# Side-chain substitutions at an antibody–thioredoxin interface

The target is a thioredoxin from Gammaproteobacteria: MNVEEIRSEQHFSDVLASNNKVLIDFWAPWCGPCRVMSPVFEQVADEKSDNIKAIKINIDDMPALAQKYGIRSIPSLLLLKNRLVISEHLGAAPKNDVLTWLNEH

The starting binder is an antibody Fv, comprising heavy-chain and light-chain variable domains: VH: QVQLQQSGAELMKPGASVKISCKSTGYTFTDYLIEWIKQRPGHGLEWIGEIDPKYGLTNYNEKFKGKATFTADTSSNTAYMQLSSLTFEDSAVYYCARSKQYGRYYTIDYWGQGTSVTVSS VL: DIVMTQSPSSLSASLGGRVTITCKASQDIKNYIGWYQHRPGKGPRLLIHYANRLAPGIPSRFSGGGSGRDYSFNISNLEPEDIATYYCLQHYSDITFGGGTKLEIK

In silico complex, binder last:
């Protein structure tokens, strides 16, 4: 699996320090759309593993990170480049829609 | 009024496949997930998995991967579950149900009437 | 997987009486629990969601409570139509059910 689950704010900081391009899935276990999105996110992570570090952040475990990035709905994908938010993709979507979004950035 | 109407009872032989339908009325079909649940006598209720009808995205309980397959037809507002390679353990009543968001949580609010599948030699 | 341990497995009670059913979760489920009534030949009916909130159209003689891992469900002033099996359902992480409680009115 090419998706890393973030366990702490320090863990998140370390990932950003080591990776120029990071794709974040903000999710929660009670969120049905997040659950159907999880296999899609894994497939995207596998296809982009040479270029993009894929991580998941559970908003119930990391509420401060969700607040910092202004996450108001889930699932939400954030694309970061050099620690800066480049783009956000809201809601569940098919793999090809997510790949198209990523290719535009 | 929200209603989920399931197809009728099925009598099947081991090794066959069966497809159960779940027709939704009274709400916008593509706005809600459909959950599938198994009720086997003496074993209570088990969650099989869920489908997002808008995109056909699915999530399966690991126990039912390879057994159950979900599809949806948005033109007829109907969800389907196919059970493959039937065994006696698949004899059960199967329910579809709608999952509704209440703020920061989801709950199942409306259920179909159930579809009985009996697998016998 | 979150295990829901529902007690008791069966109950017998008198009309007009009161019953209590409990569910204990294997971890904190943060009130993400619902209670369902299931009569044979029909689909289950949602009674209580988010531990203590009545579903639309459900009489106040049904109630729920608890928090963390320990939840309860009560029926007061029992009526003949309350003969059913009752289930708890957690939806904090995937979906799992309690083993059910079969209620009979004597």
């Amino acid at each position: 699996m090419n998706v890393e689950e973030i366990r702490s704010e320090q863990h998140f900081s370390d990932v950003l320090a080591s990776n120029n391009k990071v794709l974040i899935d903000f999710w929660a276990p009670w969120c049905g759309p997040c659950r159907v999105m999880s296999p899609v996110f894994e497939q995207v992570a596998d296809e982009k593993s040479d270029n993009i570090k894929a991580i998941k952040i559970n908003i119930d475990d990391m509420p401060a990170l969700a607040q910092k990035y202004g996450i108001r709905s889930i699932p939400s994908l954030l694309l970061l480049k050099n620690r800066l938010v480049i783009s956000e993709h809201l809601g569940a979507a098919p793999k090809n829609d997510v790949l198209t979004w990523l290719n535009e950035h | 009024q929200v209603q989920l109407q399931q197809s009728g009872a099925e009598l099947m032989k081991p090794g066959a496949s069966v497809k159960i339908s779940c027709k939704s009325t009274g709400y916008t079909f593509t706005d809600y997930l459909i959950e599938w649940i198994k009720q086997r006598p003496g074993h209570g209720l088990e969650w099989i998995g869920e489908i997002d009808p808008k995109y056909g995205l699915t999530n399966y309980n690991e126990k039912f991967k390879g057994k159950a397959t979900f599809t949806a037809d948005t033109s007829s507002n109907t969800a389907y579950m196919q059970l493959s390679s039937l065994t006696f353990e698949d004899s059960a009543v199967y329910y579809c149900a709608r999952s509704k968001q209440y703020g920061r949580y989801y709950t199942i609010d409306y259920w179909g009437q159930g579809t009985s599948v009996t697998v016998s030699s | 997987d979150i295990v829901m341990t529902q007690s008791p497995s069966s109950l017998s009670a008198s009309l007009g009486g009161r019953v209590t059913i409990t569910c204990k979760a294997s971890q904190d489920i943060k009130n993400y629990i619902g209670w369902y009534q299931h009569r044979p030949g029909k689909g289950p009916r949602l009674l209580i969601h988010y531990a203590n909130r009545l579903a639309p159209g459900i009489p106040s003689r049904f109630s729920g409570g608890g928090s963390g891992r320990d939840y309860s469900f009560n029926i007061s002033n029992l009526e003949p139509e309350d003969i059913a099996t009752y289930y708890c359902l957690q939806h904090y992480s995937d979906i799992t059910f309690g083993g059910g409680t079969k209620l009979e009115i004597k």

The site on the target comprises the loop residues Pro29, Trp30, Cys31, Ile59, Asp60, Ala92, Ala93 and Pro94 and the helical residues Gly32, Pro33, Arg35, Val36 and Val40. Residues are numbered sequentially along each chain, without a conventional antibody scheme. All structures and outcomes described here come from computation, and none from experiment.

Initially, heavy-chain Arg104 and Tyr106 and light-chain Tyr32 and Tyr92 surround target Trp30. Heavy-chain Leu33 lies against target Gly32 and Pro33, while heavy-chain Tyr55, Leu57 and Asn59 cover the surface from target Arg35 across to Pro94. Salt bridges join heavy-chain Glu50 to target Arg35 and heavy-chain Arg104 to target Asp60. Each candidate is built on, and compared with, the running best, which begins as the starting binder.

## 1. Heavy-chain Y106G

If heavy-chain Y106G is made, the binder is predicted to bind the target far worse. Tyr106, in CDR-H3, rests against target Trp30, Cys31 and Pro33, whereas glycine keeps no stable contact. Heavy-chain Gln101 reaches target Pro33 and light-chain Lys30 pairs with target Asp61, but these gains apparently cannot replace the ring.

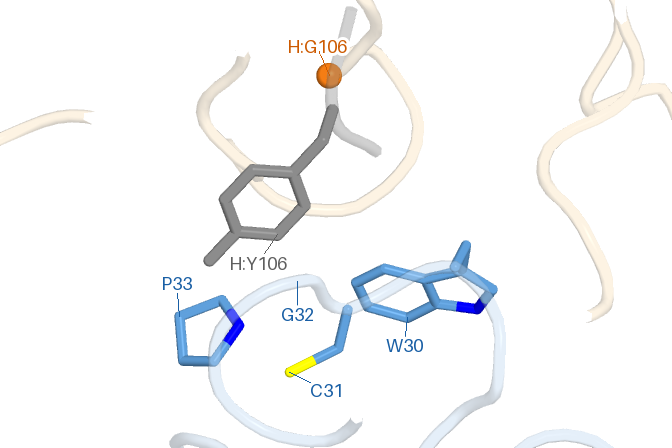
Heavy-chain Y106G, with the old side chain in gray, the new residue in orange and target Trp30, Cys31, Gly32 and Pro33 in blue. In every panel, a dashed line is a polar contact in that particular model; the text goes by what most predictions agree on, which may be fewer bonds.

## 2. Light-chain Y32H

Carrying light-chain Y32H, the modelled complex appears more stable than the running best. Both tyrosine and histidine at this CDR-L1 position pack against target Trp30. The smaller ring may fit beside the indole more comfortably, although the contacts do not explain the gain. This candidate becomes the running best.

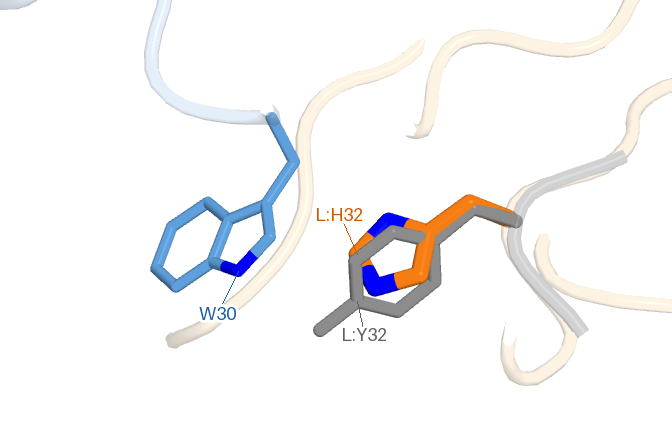
Light-chain Y32H beside target Trp30.

## 3. Heavy-chain Y106T

Heavy-chain Y106T is expected to weaken binding. Threonine hydrogen-bonds to the backbone of target Trp30 but gives up the tyrosine's packing on Trp30, Cys31 and Pro33. Heavy-chain Arg104 also loses its packing on that tryptophan. One polar bond seems a poor exchange for broad nonpolar contact, and Tyr106 stays.

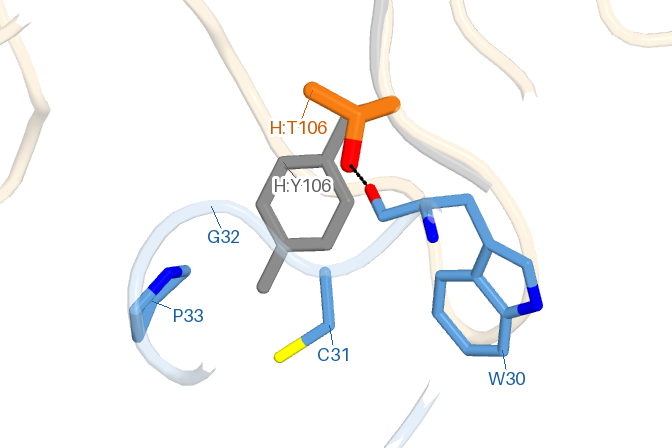
Heavy-chain Y106T with target Trp30, Cys31, Gly32 and Pro33.

## 4. Light-chain S93V

The light-chain S93V variant is modelled as a binder roughly equivalent to the running best. Serine in CDR-L3 only grazes target Pro29, while valine packs against it. The added nonpolar contact seems to count for little, and the substitution is not retained.

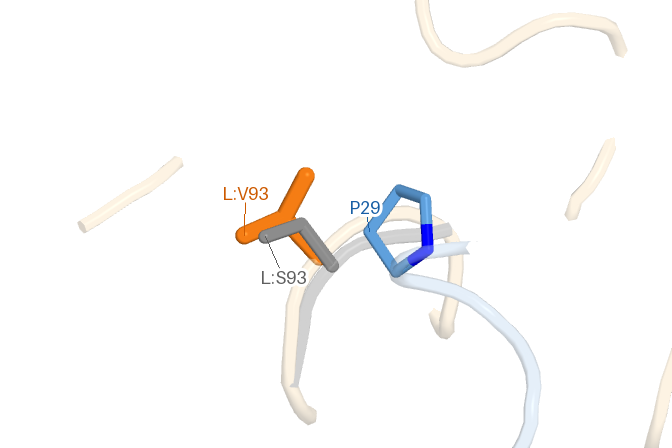
Light-chain S93V next to target Pro29.

## 5. Heavy-chain Y55V+Y106T

For heavy-chain Y55V+Y106T, the prediction is impaired binding. Val55, in CDR-H2, preserves the tyrosine's contacts with target Ala92, Ala93 and Pro94. Thr106 again trades packing for a hydrogen bond to the target Trp30 backbone, and heavy-chain Gln101 moves against that tryptophan. Since Y106T is unfavorable alone, it could account for the loss. The pair is set aside.

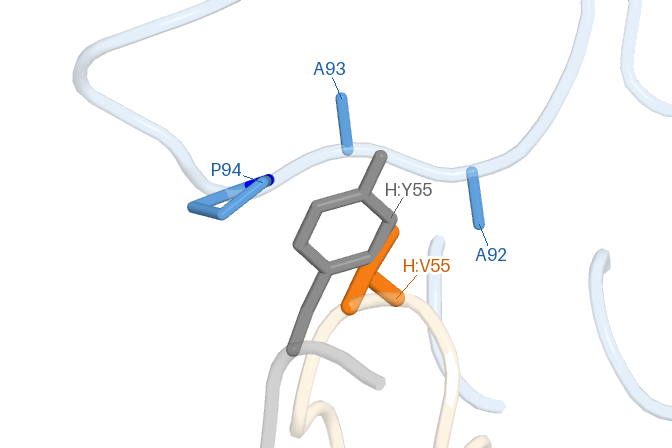
Heavy-chain Y55V with target Ala92, Ala93 and Pro94.

## 6. Heavy-chain Y55W+Y106P

The computed verdict on heavy-chain Y55W+Y106P is a large loss. Trp55 packs on target Ala93 and Pro94 and hydrogen-bonds to the Ala92 backbone. Pro106 retains only target Trp30 of the tyrosine's partners, while heavy-chain Gln101 picks up Pro33. Earlier results make position 106 the likelier cause, although the tryptophan's effect is not isolated.

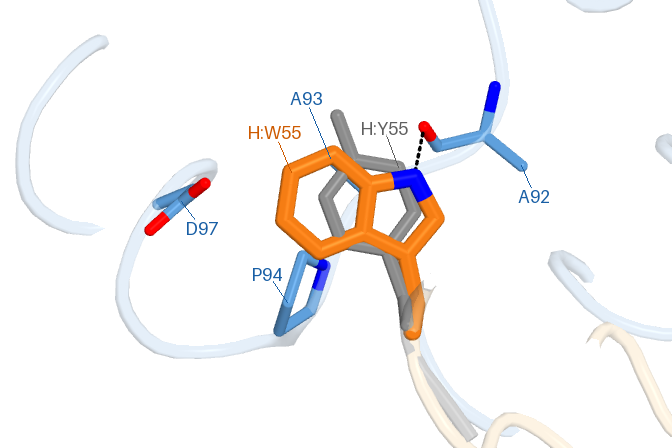
Heavy-chain Y55W with target Ala92, Ala93, Pro94 and Asp97.

## 7. Heavy-chain Y105H

With heavy-chain Y105H, the binder is predicted to bind about equally well. Either ring at this CDR-H3 position merely brushes target Trp30, which suggests that the position is peripheral. The running best is unchanged.

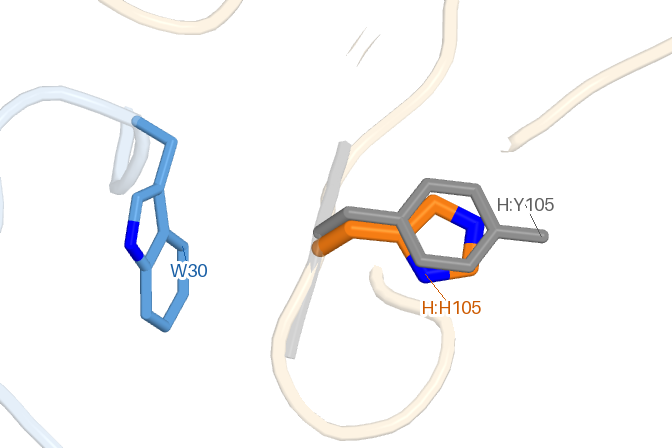
Heavy-chain Y105H near target Trp30.

## 8. Heavy-chain Y106F + light-chain S93R

With heavy-chain Y106F + light-chain S93R, the modelled complex appears less stable than the running best. Phe106 loses the tyrosine's close packing and only skims target Trp30, Gly32 and Arg35. Heavy-chain Gln101 takes over target Trp30, Cys31 and Pro33, and heavy-chain Leu33 leaves Pro33. Light-chain Arg93 packs on target Pro29, which serine hardly reaches. The rearrangement around CDR-H3 is a plausible cause, but this candidate cannot separate the two substitutions.

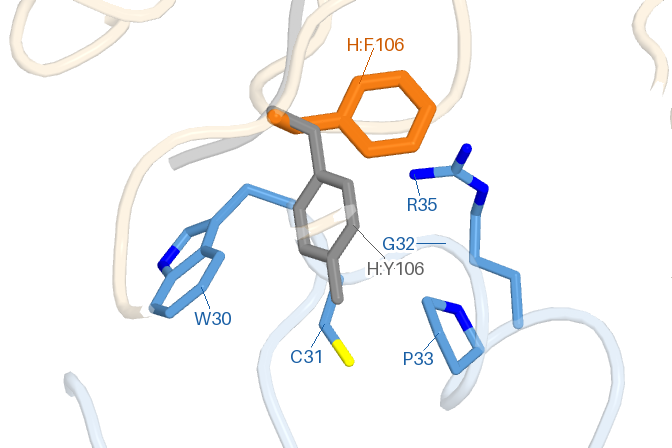
Heavy-chain Y106F with target Trp30, Cys31, Gly32, Pro33 and Arg35.

## 9. Heavy-chain N59K + light-chain Y92D

Heavy-chain N59K + light-chain Y92D is expected to weaken binding severely. Beforehand, heavy-chain Asn59 packs on target Arg35 and Val36, and light-chain Tyr92 packs on target Pro29 and Trp30, sharing a backbone hydrogen bond with the latter. The variant cannot be placed reliably on the target, so its contacts are unknown. Lysine might be repelled by target Arg35, and aspartate would poorly replace an aromatic face, but both explanations are conjecture.

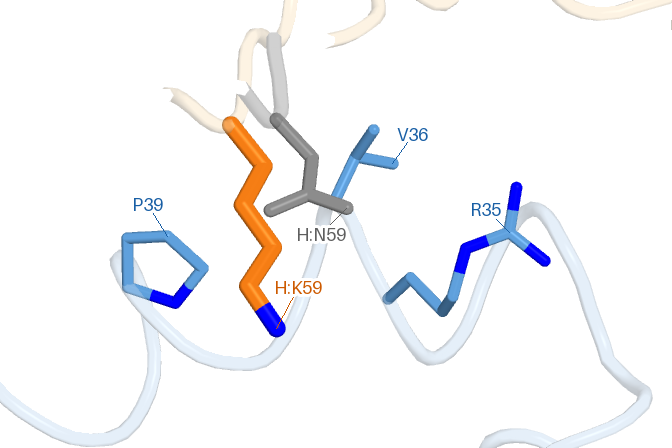
Heavy-chain N59K with target Arg35, Val36 and Pro39.

## 10. Light-chain D94G

The light-chain D94G variant is modelled as a compromised binder. Asp94, in CDR-L3, lies at the fringe of target Pro29 and Arg35, and glycine makes no lasting contact. Heavy-chain Tyr106 loses target Trp30 and Cys31, and heavy-chain Leu33 loses Pro33. Heavy-chain Gln101 instead packs on target Trp30 and Pro33 and hydrogen-bonds to the Gly32 backbone. The aspartate may therefore help position the binder indirectly, and it is kept.

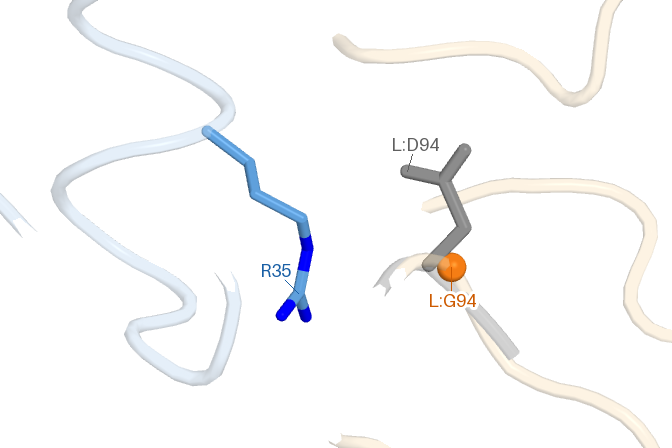
Light-chain D94G near target Arg35.

## 11. Heavy-chain L57P + light-chain Y92G

For heavy-chain L57P + light-chain Y92G, the prediction is greatly impaired binding. Heavy-chain Pro57, in CDR-H2, keeps the leucine's contacts with target Val36 and Val40 but loses Ala93. Light-chain Gly92 preserves the backbone hydrogen bond to target Trp30 but no longer packs on it or on Pro29. Both substitutions remove nonpolar contact and may alter loop conformation, so either could be responsible.

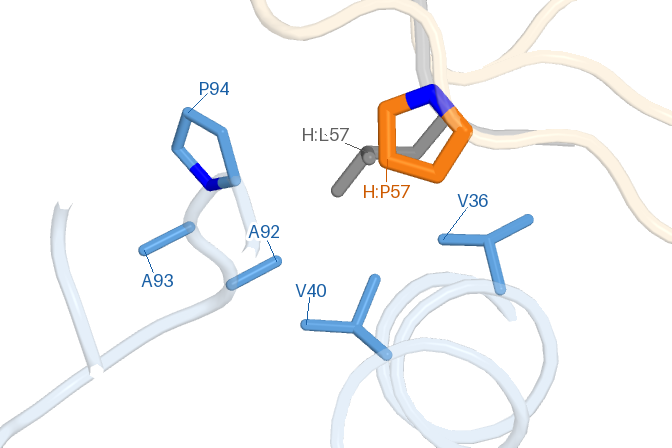
Heavy-chain L57P with target Val36, Val40, Ala92, Ala93 and Pro94.

## 12. Heavy-chain D52Y+Y55V

The computed verdict on heavy-chain D52Y+Y55V is a gain. Asp52, in CDR-H2, scarcely reaches target Val36 and Ala92, whereas tyrosine packs on both and on Pro33. Val55 keeps target Ala92 and Pro94 while relinquishing Ala93. An aromatic ring plausibly suits this nonpolar patch better than a carboxylate, and the smaller valine may give it room. Neither substitution is tested alone, so the credit belongs to the pair, which joins light-chain Y32H in the running best.

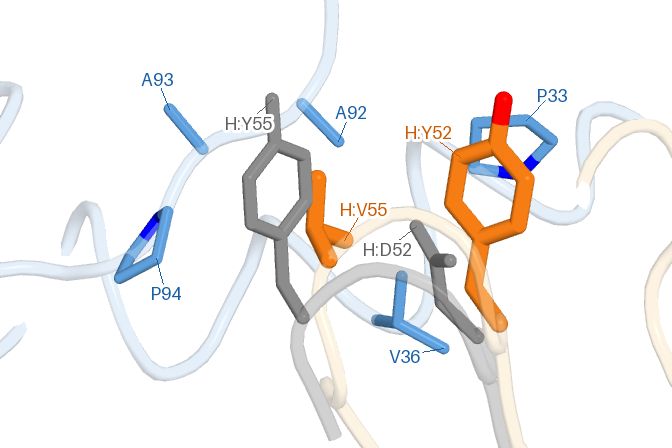
Heavy-chain D52Y+Y55V with target Pro33, Val36, Ala92, Ala93 and Pro94.

## 13. Light-chain S93G

If light-chain S93G is made, predicted binding stays about the same. Glycine, like serine, only grazes target Pro29, and it also comes near Arg35. Light-chain Asp94 forms a salt bridge with that arginine, without evident net benefit. Position 93 again seems tolerant, and serine remains.

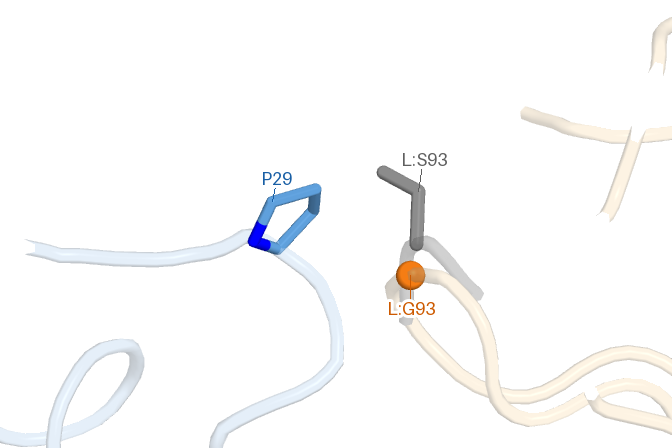
Light-chain S93G next to target Pro29.

## 14. Heavy-chain L33S

Carrying heavy-chain L33S, the modelled complex appears far less stable than the running best. Leu33, in CDR-H1, covers target Gly32 and Pro33, whereas the short, polar serine makes no persistent contact. The salt bridge from heavy-chain Arg104 to target Asp60 also disappears. Leucine thus seems both to fill space against the helix and to steady the wider interface.

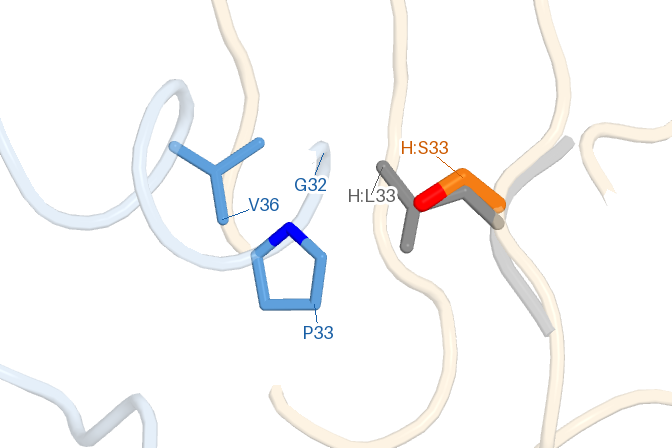
Heavy-chain L33S with target Gly32, Pro33 and Val36.

## 15. Heavy-chain L57A+G103S

Heavy-chain L57A+G103S is expected to weaken binding. Leu57 spans target Val36 and Val40, but alanine reaches only Val36. In CDR-H3, Ser103 loses the glycine's marginal contact with target Trp30, while heavy-chain Val55 gains target Ala93. Reduced coverage of the valines is a reasonable explanation, although the serine may contribute. Neither substitution is kept.

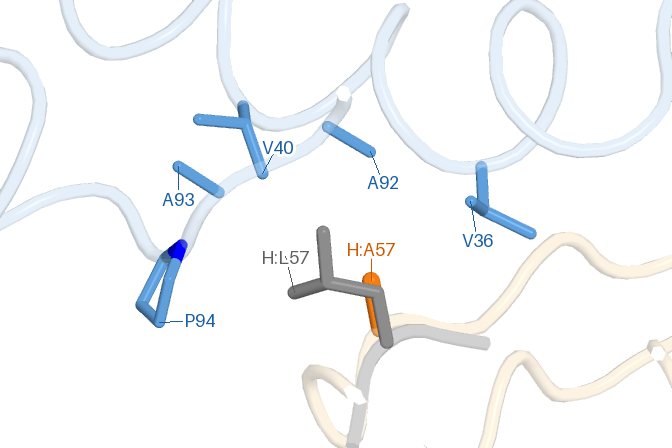
Heavy-chain L57A with target Val36, Val40, Ala92, Ala93 and Pro94.

## 16. Light-chain Y92P

The light-chain Y92P variant is modelled as a severely compromised binder. Proline makes only glancing contact with target Pro29 and Trp30, and the backbone hydrogen bond to Trp30 is gone. Heavy-chain Val55 also loses target Pro94, and heavy-chain Tyr106 loses Pro33. Removing the aromatic ring while constraining the CDR-L3 backbone probably unsettles the whole binding arrangement.

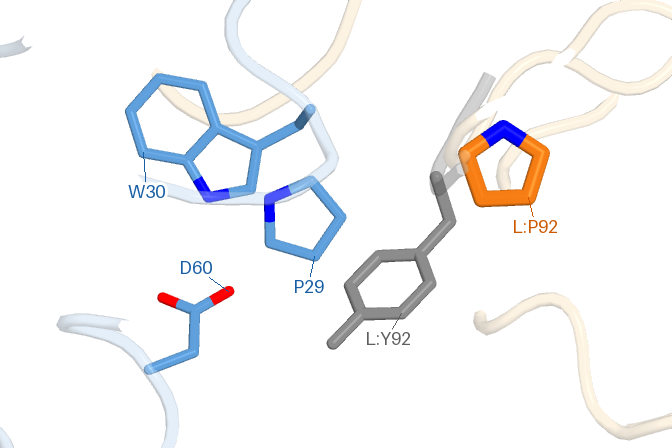
Light-chain Y92P with target Pro29, Trp30 and Asp60.

## 17. Light-chain Y92W+S93L

For light-chain Y92W+S93L, the prediction is impaired binding. Leu93 packs on target Pro29, but Trp92 hardly reaches that proline and loses both the packing and the hydrogen bond with target Trp30. On the heavy chain, Glu35 gains a salt bridge with target Arg35, Glu50 packs on the same arginine, and Leu57 reaches target Ala92. Meanwhile, heavy-chain Leu33, Val55 and Tyr106 lose target Pro33, Pro94 and Cys31, respectively. Given the tolerance of position 93, a poorly fitting tryptophan is the likelier, though unproven, cause.

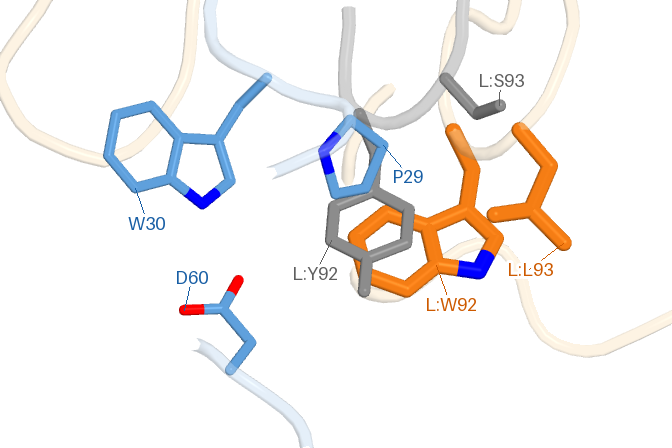
Light-chain Y92W+S93L with target Pro29, Trp30 and Asp60.

## 18. Heavy-chain Y106F

The computed verdict on heavy-chain Y106F is a loss. Phenylalanine packs on target Trp30 and Arg35, leaving the Cys31 and Pro33 contacts that tyrosine makes. Only the hydroxyl is removed, so that group may help orient the ring, although no hydrogen bond from it to the target is evident. Tyr106 is retained.

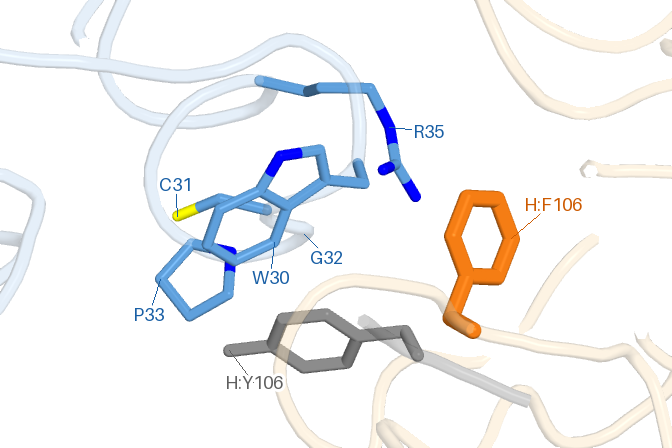
Heavy-chain Y106F with target Trp30, Cys31, Gly32, Pro33 and Arg35.

## The resulting design and what the target favors

The best design overall is candidate 12, which carries light-chain Y32H and heavy-chain D52Y+Y55V: VH: QVQLQQSGAELMKPGASVKISCKSTGYTFTDYLIEWIKQRPGHGLEWIGEIYPKVGLTNYNEKFKGKATFTADTSSNTAYMQLSSLTFEDSAVYYCARSKQYGRYYTIDYWGQGTSVTVSS VL: DIVMTQSPSSLSASLGGRVTITCKASQDIKNHIGWYQHRPGKGPRLLIHYANRLAPGIPSRFSGGGSGRDYSFNISNLEPEDIATYYCLQHYSDITFGGGTKLEIK

Its interface is modelled with confidence, and it is predicted to bind far better than the starting binder.

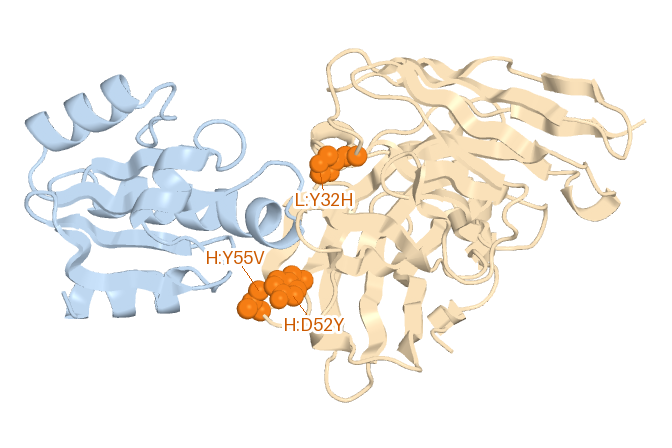
The final complex, with the target in pale blue, the binder in pale orange and the side chains that differ from the start as orange spheres.

The predictions favor a binder that encloses target Trp30 with well-fitted rings. Heavy-chain position 106 prefers tyrosine, which also covers target Cys31 and Pro33, and even phenylalanine falls short. Light-chain position 92 likewise appears to need tyrosine, combining packing on target Pro29 and Trp30 with a backbone hydrogen bond. At light-chain position 32, histidine is favored over tyrosine.

The adjoining target surface favors nonpolar coverage: heavy-chain Leu33 over Gly32 and Pro33, the heavy-chain Tyr52 and Val55 pair across Pro33, Val36, Ala92 and Pro94, and probably heavy-chain Leu57 over Val36 and Val40. The best design also keeps heavy-chain Asn59 against target Arg35 and Val36, and the salt bridges from heavy-chain Glu50 and Arg104 to target Arg35 and Asp60, although none of these is tested alone.

Light-chain position 93 and heavy-chain position 105 tolerate the single substitutions tried without benefiting, whereas light-chain Asp94 is better kept despite its marginal contact. Above all, the predictions argue against shrinking the central packing residues, placing proline at light-chain position 92, or accepting a new polar bond at the cost of close packing from target Trp30 to Pro33.